Our target was the pyrroline-5-carboxylate reductase catalytic N-terminal domain-containing protein from Enterobacterales, with this sequence: MSRTGFIGLNGLSESIITAIFRTVPEMQVFLYPFDCDRVQKLATAYPCWTLDDCQSVSDESEIIILSTPLIDLDSIAKSMKLRNTHTVVSLIPDASVQQLRLFFPHADCVRMTMISHGKNIKPMMILTGNNQKLEHFLCQAEFLFTAISENQFNLILTLTG

We started from a 93-residue minibinder: SELVSREVYEEVRRYIREEIRRARRELRRKLRGASEEKVRRAERLFDRRARDLLNYLEAEFEKAEAAGEPAREFRERRAEALRLFLEYAGRLA

Folding the sequences together gives this model.
Amino acid sequence: MSRTGFIGLNGLSESIITAIFRTVPEMQVFLYPFDCDRVQKLATAYPCWTLDDCQSVSDESEIIILSTPLIDLDSIAKSMKLRNTHTVVSLIPDASVQQLRLFFPHADCVRMTMISHGKNIKPMMILTGNNQKLEHFLCQAEFLFTAISENQFNLILTLTG
Amino acid sequence: SELVSREVYEEVRRYIREEIRRARRELRRKLRGASEEKVRRAERLFDRRARDLLNYLEAEFEKAEAAGEPAREFRERRAEALRLFLEYAGRLA
């Protein structure tokens, strides 16, 4: 049974949470920080749990999804210890894989974004690398996905941003 | 045939609160001999999760009552949410 933690929320991470509860309702979902209005709203919409510290996210989750500004990564990284069993999935548009590895040297770090061609077209998740745990999760949640080079990833963000 | 009502919700809430109390006693039993820091952290996390569960159920009741939902469907969502909570609580020790 997979366990997924979210540090911060944005439109993409909320779409992922919605998909989790539609397709993998048995998954444990943890949201940080508990005192964020967006987090509280999701905790009343879905049976997910709110956390008041980052270490609890790392203790409870194998997949950790980051949706905070890049400037917050240093404080987040100092607030939790990750293990080599953790996968960090960054939704942060301007955090490179190299920067993520400096902050989280023991975890496997992948950047992710979503592209869509219309409101009735199934979106595709774009990844900067292969990670078996993340890909299994995306498959279970019924996301289309593909891995590309980070140079191509950055180009996509520039052209769609 | 039975629809969601305040009476149904209060029955569900009482059941959930009993399960939370039972799980909290089990947590304390498993933490006997643990450091004060470990006990305090585990109890804090347990209590937050219990509050999240109860808040979720209250919000779901309000939506279900407004929609005229069958009580059976509300009880099923309660059972799923409780199962997730108990699985988590079992990991805290």

The site on the target centred on Tyr46, Pro47, Trp49 and Thr50, a stretch of loop near Phe30. Around it lay the end of a helix at Thr44 and Ala45, a patch formed by Phe21, Pro25, Glu26 and Gln28, and an acidic flank of Asp52, Asp53, Asp59 and Glu60. The binder faced this surface with its second and third helices. All the structures here came from a model, and the effects on binding were computed from them, not measured.

The first trial changed alanine 81 to isoleucine, on the binder's third helix, where the alanine only grazed the target's Pro47 and Trp49. The variant was predicted to be a weaker binder than the starting design, which remained the current lead. Isoleucine made no lasting contact with the target, so its larger, branched side chain apparently found no useful place to sit.

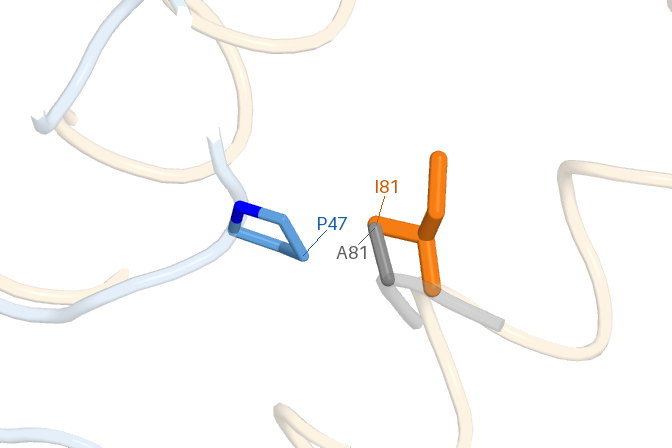
Alanine 81 to isoleucine, with the old side chain in gray, the new one in orange and the target's Pro47 in blue. Dashes in these pictures mark polar contacts in a single prediction; the description keeps to bonds found in a majority of the models.

One turn along came leucine 84 to tryptophan. The leucine rested against the target's Glu26, Pro47 and Trp49, while its backbone hydrogen-bonded to Gln28. In this model, the substitution appeared to leave the design worse at binding. The variant could not be placed reliably on the target, so I can only suggest that the double ring was too bulky for the space.

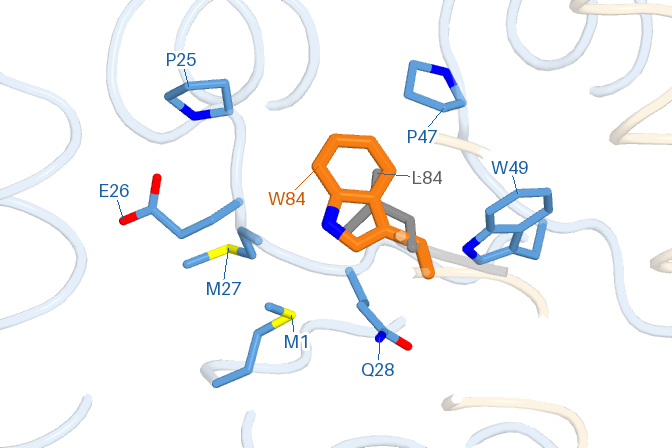
Leucine 84 to tryptophan, with target residues including Glu26, Gln28, Pro47 and Trp49.

Still on the third helix, we had glutamate 87 to tyrosine, replacing a residue that hydrogen-bonded to the target's Gln28. According to the structural model, this greatly decreased binding. No trustworthy bound arrangement emerged, though a large ring may have been unable to reproduce the carboxylate's bond.

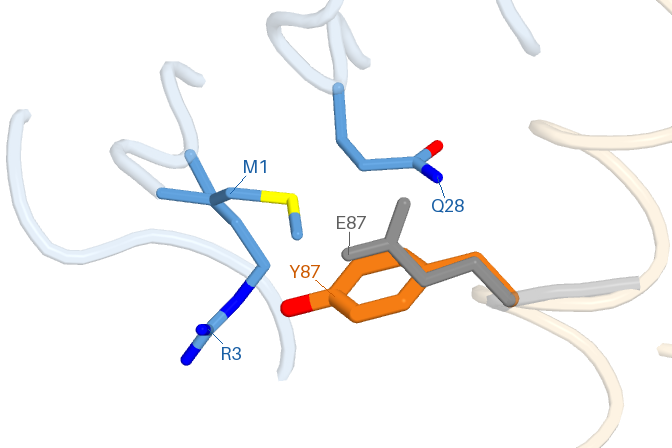
Glutamate 87 to tyrosine, overlaid on the earlier design's pose beside the target's Met1, Arg3 and Gln28.

Nearer the start of that helix came glutamate 80 to histidine. The glutamate made only glancing contact with the target's Pro25 and Glu26. Adding this substitution was expected to make binding much tighter, and the variant became the current lead. His80 lay against the target's Phe21 and Pro25 and hydrogen-bonded to the Pro25 backbone. A ring that can both pack and hydrogen-bond probably suited this patch better than a negative charge beside Glu26.

Elsewhere, the binder's Arg49 and Lys63 gained bonds to the target's backbone, and its Ala81 settled against Pro47. Its Arg41 lost a bond to the target's Ser56, and its Arg48 came off Phe34 and Thr50.

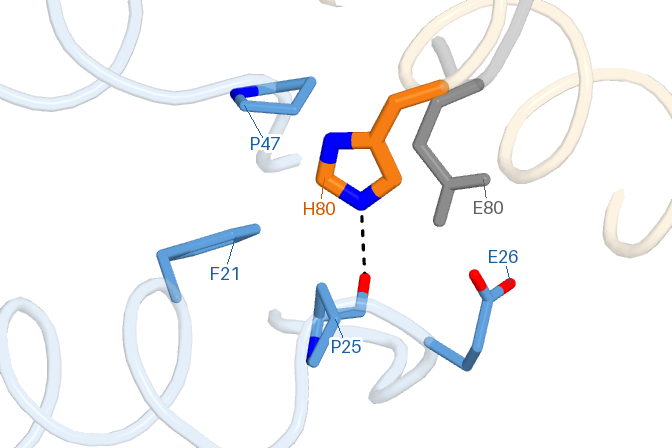
Glutamate 80 to histidine, with the target's Phe21, Pro25, Glu26 and Pro47.

With His80 in place, the next trial changed arginine 41 to glutamine on the second helix. The arginine formed a salt bridge with the target's Asp59. This version of the current lead was a weaker binder in the prediction. Glutamine held no consistent contact, presumably lacking the reach and charge to engage the acidic flank.

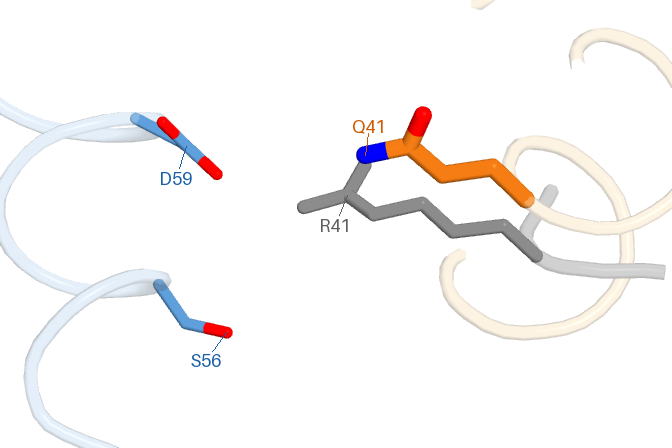
Arginine 41 to glutamine, with the target's Ser56 and Asp59.

Back on the third helix, phenylalanine 85 to valine replaced a ring that leaned on the target's Trp49. In the model, the design appeared far worse at binding. Valine did not stay in touch with the target, and the contacts recently gained by the binder's Arg49, Lys63 and Ala81 disappeared. The phenylalanine may therefore have helped seat both helices.

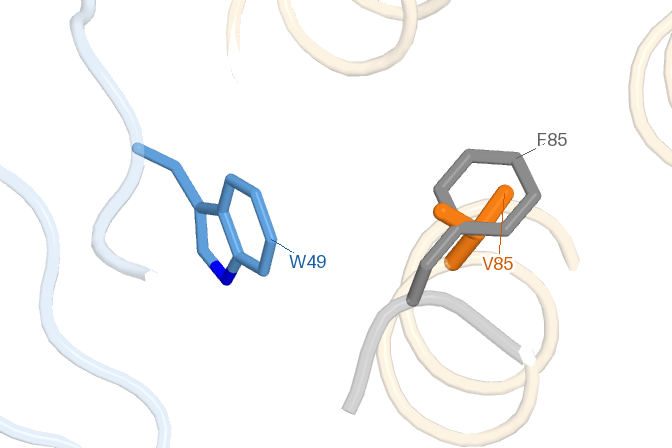
Phenylalanine 85 to valine, beside the target's Trp49.

Next door came leucine 84 to valine. In the current lead, this leucine touched the target's Glu26 and Pro47 and kept its backbone bond to Gln28. Modelled binding decreased sharply. Valine preserved that bond and touched Trp49, but lost Glu26 and Pro47, with the binder's His80 now meeting Pro47. Being hydrophobic was apparently not enough without leucine's length and shape.

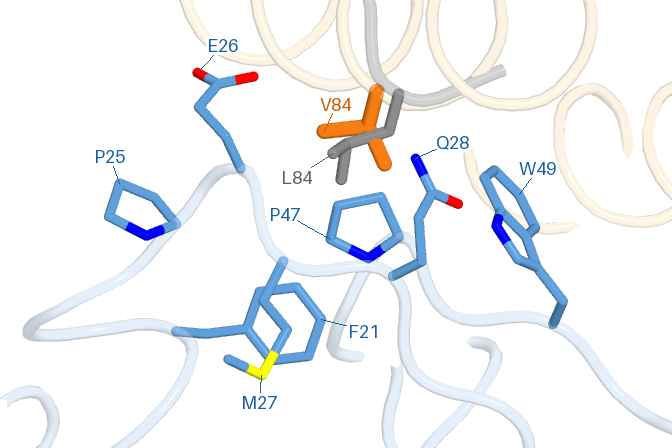
Leucine 84 to valine, with target residues including Glu26, Gln28, Pro47 and Trp49.

Then we had arginine 83 to lysine, at a third-helix position with no regular partner on the target at that stage. This substitution was expected to make binding about the same, and it was not kept. Lysine found no partner either, and retaining a long, positive side chain probably disturbed little.

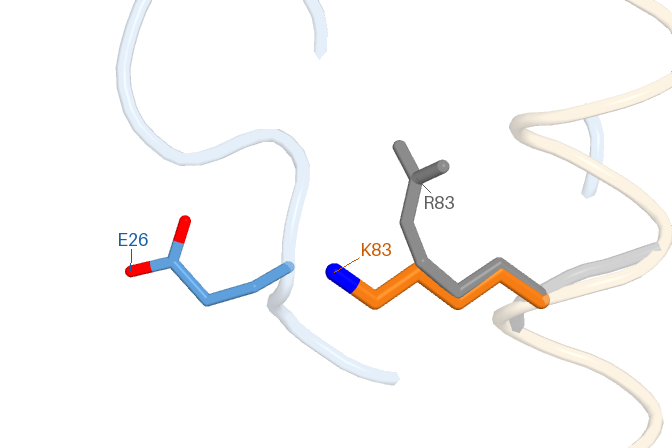
Arginine 83 to lysine, near the target's Glu26.

On the second helix, leucine 45 to arginine replaced a residue that just brushed the target's Glu60. The variant was predicted to be about as effective a binder as the current lead, so leucine stayed. Arg45 formed a hydrogen bond to the target's Ser56 and a salt bridge with Asp59, and the binder's Arg48 regained Phe34. However, the binder's Arg41 lost its own bridge to Asp59, and Lys63 lost its bond to the target's Thr44. The gains and losses seem to have cancelled, with one arginine taking over another's partner.

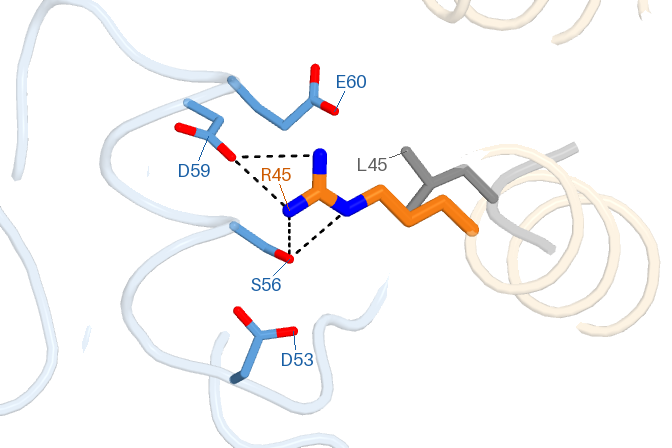
Leucine 45 to arginine, with the target's Asp53, Ser56, Asp59 and Glu60.

Further along the second helix came tyrosine 56 to serine. The tyrosine lay across the target's Thr44, Ala45, Tyr46 and Pro47. In this model, the substitution appeared to leave the design much worse at binding. Its position on the target was too uncertain to read contacts from, but a small serine probably could not cover the same surface.

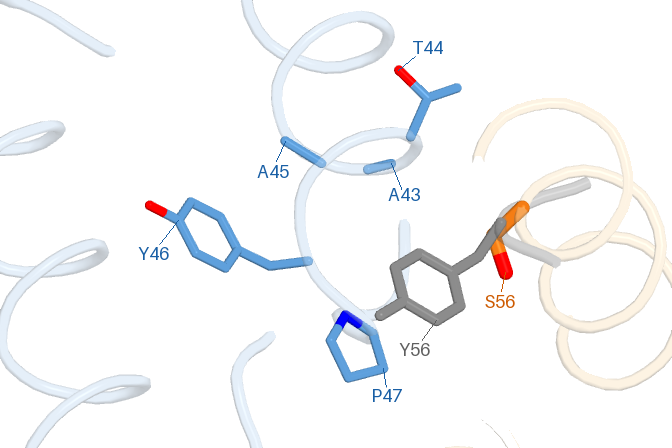
Tyrosine 56 to serine, overlaid on the earlier design's pose with target residues Ala43 through Pro47.

The next trial was tyrosine 88 to arginine, on the third helix. This tyrosine sat against the target's Phe30 and Glu60 and hydrogen-bonded to the latter. According to the structural model, binding fell steeply. There was no dependable picture of the complex. Although arginine can pair with a glutamate, it may have been a poor replacement for a ring against Phe30.

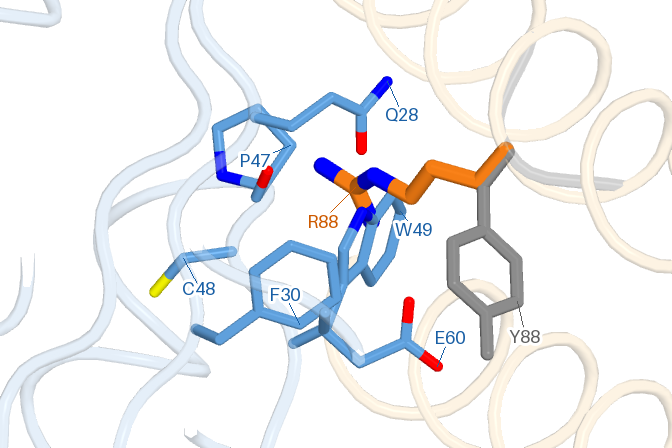
Tyrosine 88 to arginine, overlaid on the earlier design's pose with target residues including Phe30, Trp49 and Glu60.

We returned to the second helix with tyrosine 56 to lysine, again replacing the ring that spanned the target's Thr44 through Pro47. Adding lysine was expected to make binding far weaker. The model could not settle on a placement here either. Taken with serine, this suggested that the position needed a broad packing face, which neither a hydroxyl nor a long charged chain supplied.

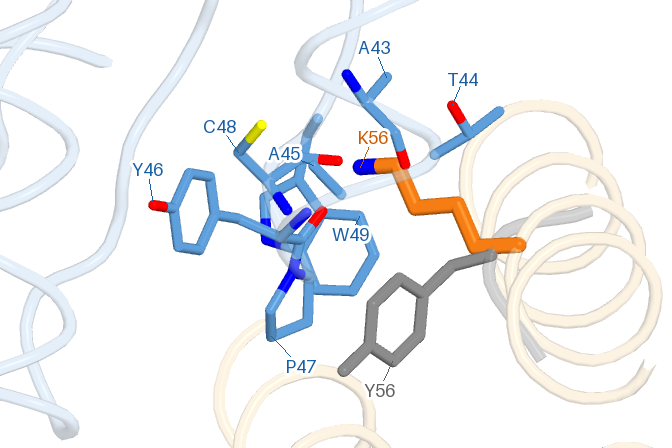
Tyrosine 56 to lysine, overlaid on the earlier design's pose with target residues Ala43 through Trp49.

One turn on came glutamate 60 to glutamine. The binder's glutamate only skimmed the target's Thr44 and Ala45. This variant was predicted to be a stronger binder, and it became the current lead. Gln60 hydrogen-bonded to the backbone of both residues. A likely reason is that its amide can donate hydrogen bonds to carbonyls exposed at a helix end, which a charged glutamate cannot.

Meanwhile, the binder's Arg41 regained the target's Ser56, and its Arg48 met Phe34 and Leu51. The binder's Arg49 and Lys63 lost their bonds to the target's backbone, and its Ala81 left Pro47.

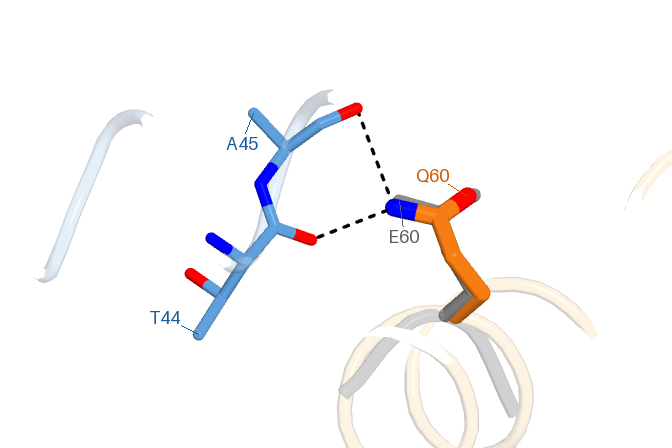
Glutamate 60 to glutamine, with the target's Thr44 and Ala45.

With His80 and Gln60 carried forward, we had aspartate 52 to proline in the second helix. This binder aspartate nestled against the target's Trp49 and Thr50, hydrogen-bonding to both the side chain and backbone of Thr50. In the model, the design appeared far worse at binding. Proline kept none of those contacts, and the binder's Arg41, Arg44 and Arg48 each lost an interaction. Proline cannot make the aspartate's bonds and tends to distort helices, and both effects may have contributed.

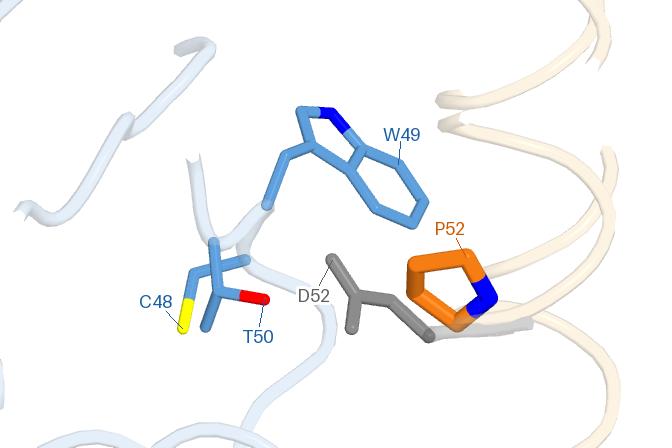
Aspartate 52 to proline, with the target's Cys48, Trp49 and Thr50.

On the third helix, leucine 84 to asparagine replaced the side chain lying against the target's Glu26 and Pro47. According to the model, this greatly decreased binding. Only the backbone bond to Gln28 survived, and the binder's Arg83 lost a salt bridge it had by then formed with Glu26. With tryptophan and valine also faring poorly, the position seemed to want both leucine's shape and its nonpolar surface.

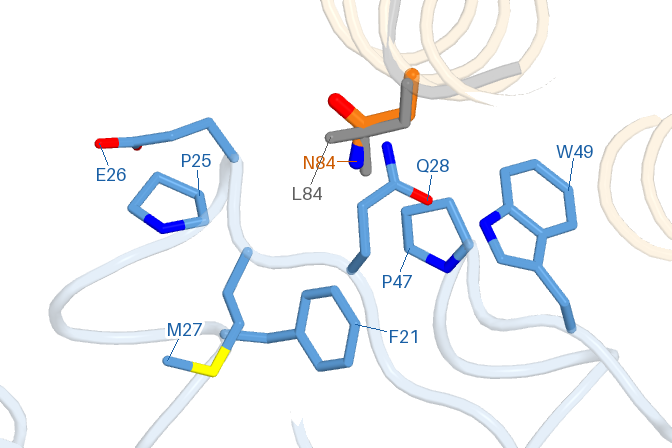
Leucine 84 to asparagine, with target residues including Glu26, Gln28 and Pro47.

Then came arginine 49 to alanine, on the second helix, where the arginine rested on the target's Trp49. Adding this substitution was expected to make binding tighter, and the variant became the current lead. Alanine itself hardly reached Trp49, but the binder's Tyr88 now packed against that ring, while its His80 and Ala81 regained the target's Phe21 and Pro47, respectively. Alanine's own contacts did not explain the gain, though removing a long side chain may have let the third helix settle closer.

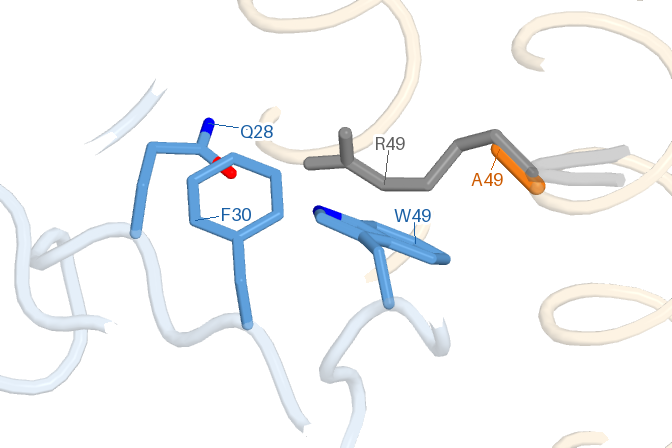
Arginine 49 to alanine, with the target's Gln28, Phe30 and Trp49.

That design, carrying Ala49, Gln60 and His80, was the best overall. Its interface was modelled with confidence, and it was predicted to bind far better than the start.

Here was its sequence: SELVSREVYEEVRRYIREEIRRARRELRRKLRGASEEKVRRAERLFDRAARDLLNYLEAQFEKAEAAGEPAREFRERRAHALRLFLEYAGRLA

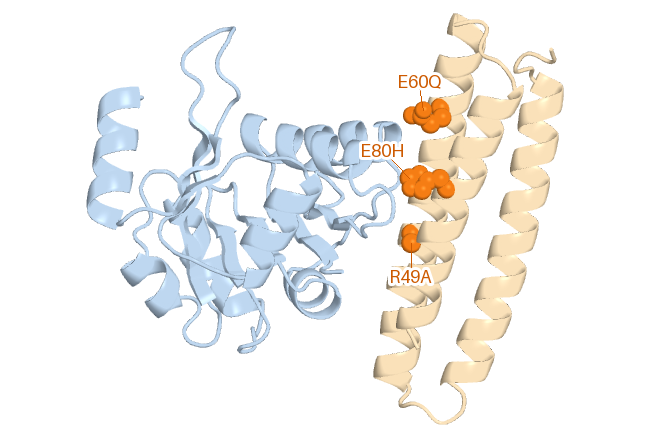
The whole final complex, with the target in pale blue, the binder in pale orange and the side chains that differ from the start as orange spheres.

So what did this target want from a binder? The predictions favored a core of aromatic rings at binder positions 56, 85 and 88, with leucine at 84, covering the surface around the target's Pro47, Trp49 and Phe30. They also favored side chains that hydrogen-bonded to the target's backbone: aspartate at 52 for Thr50, glutamine at 60 for Thr44, and histidine at 80 for Pro25, with its ring against Phe21. Arginine at binder position 41 suited the acidic flank, and alanine did better than the larger residues compared with it at 49 and 81.

Lysine at 83 and an extra arginine at 45 brought no predicted advantage. The things to avoid, by these predictions, were trading the core rings for small or charged side chains, changing the size or polarity of Leu84, replacing Glu87 with a bulky ring, and putting proline into the second helix at position 52.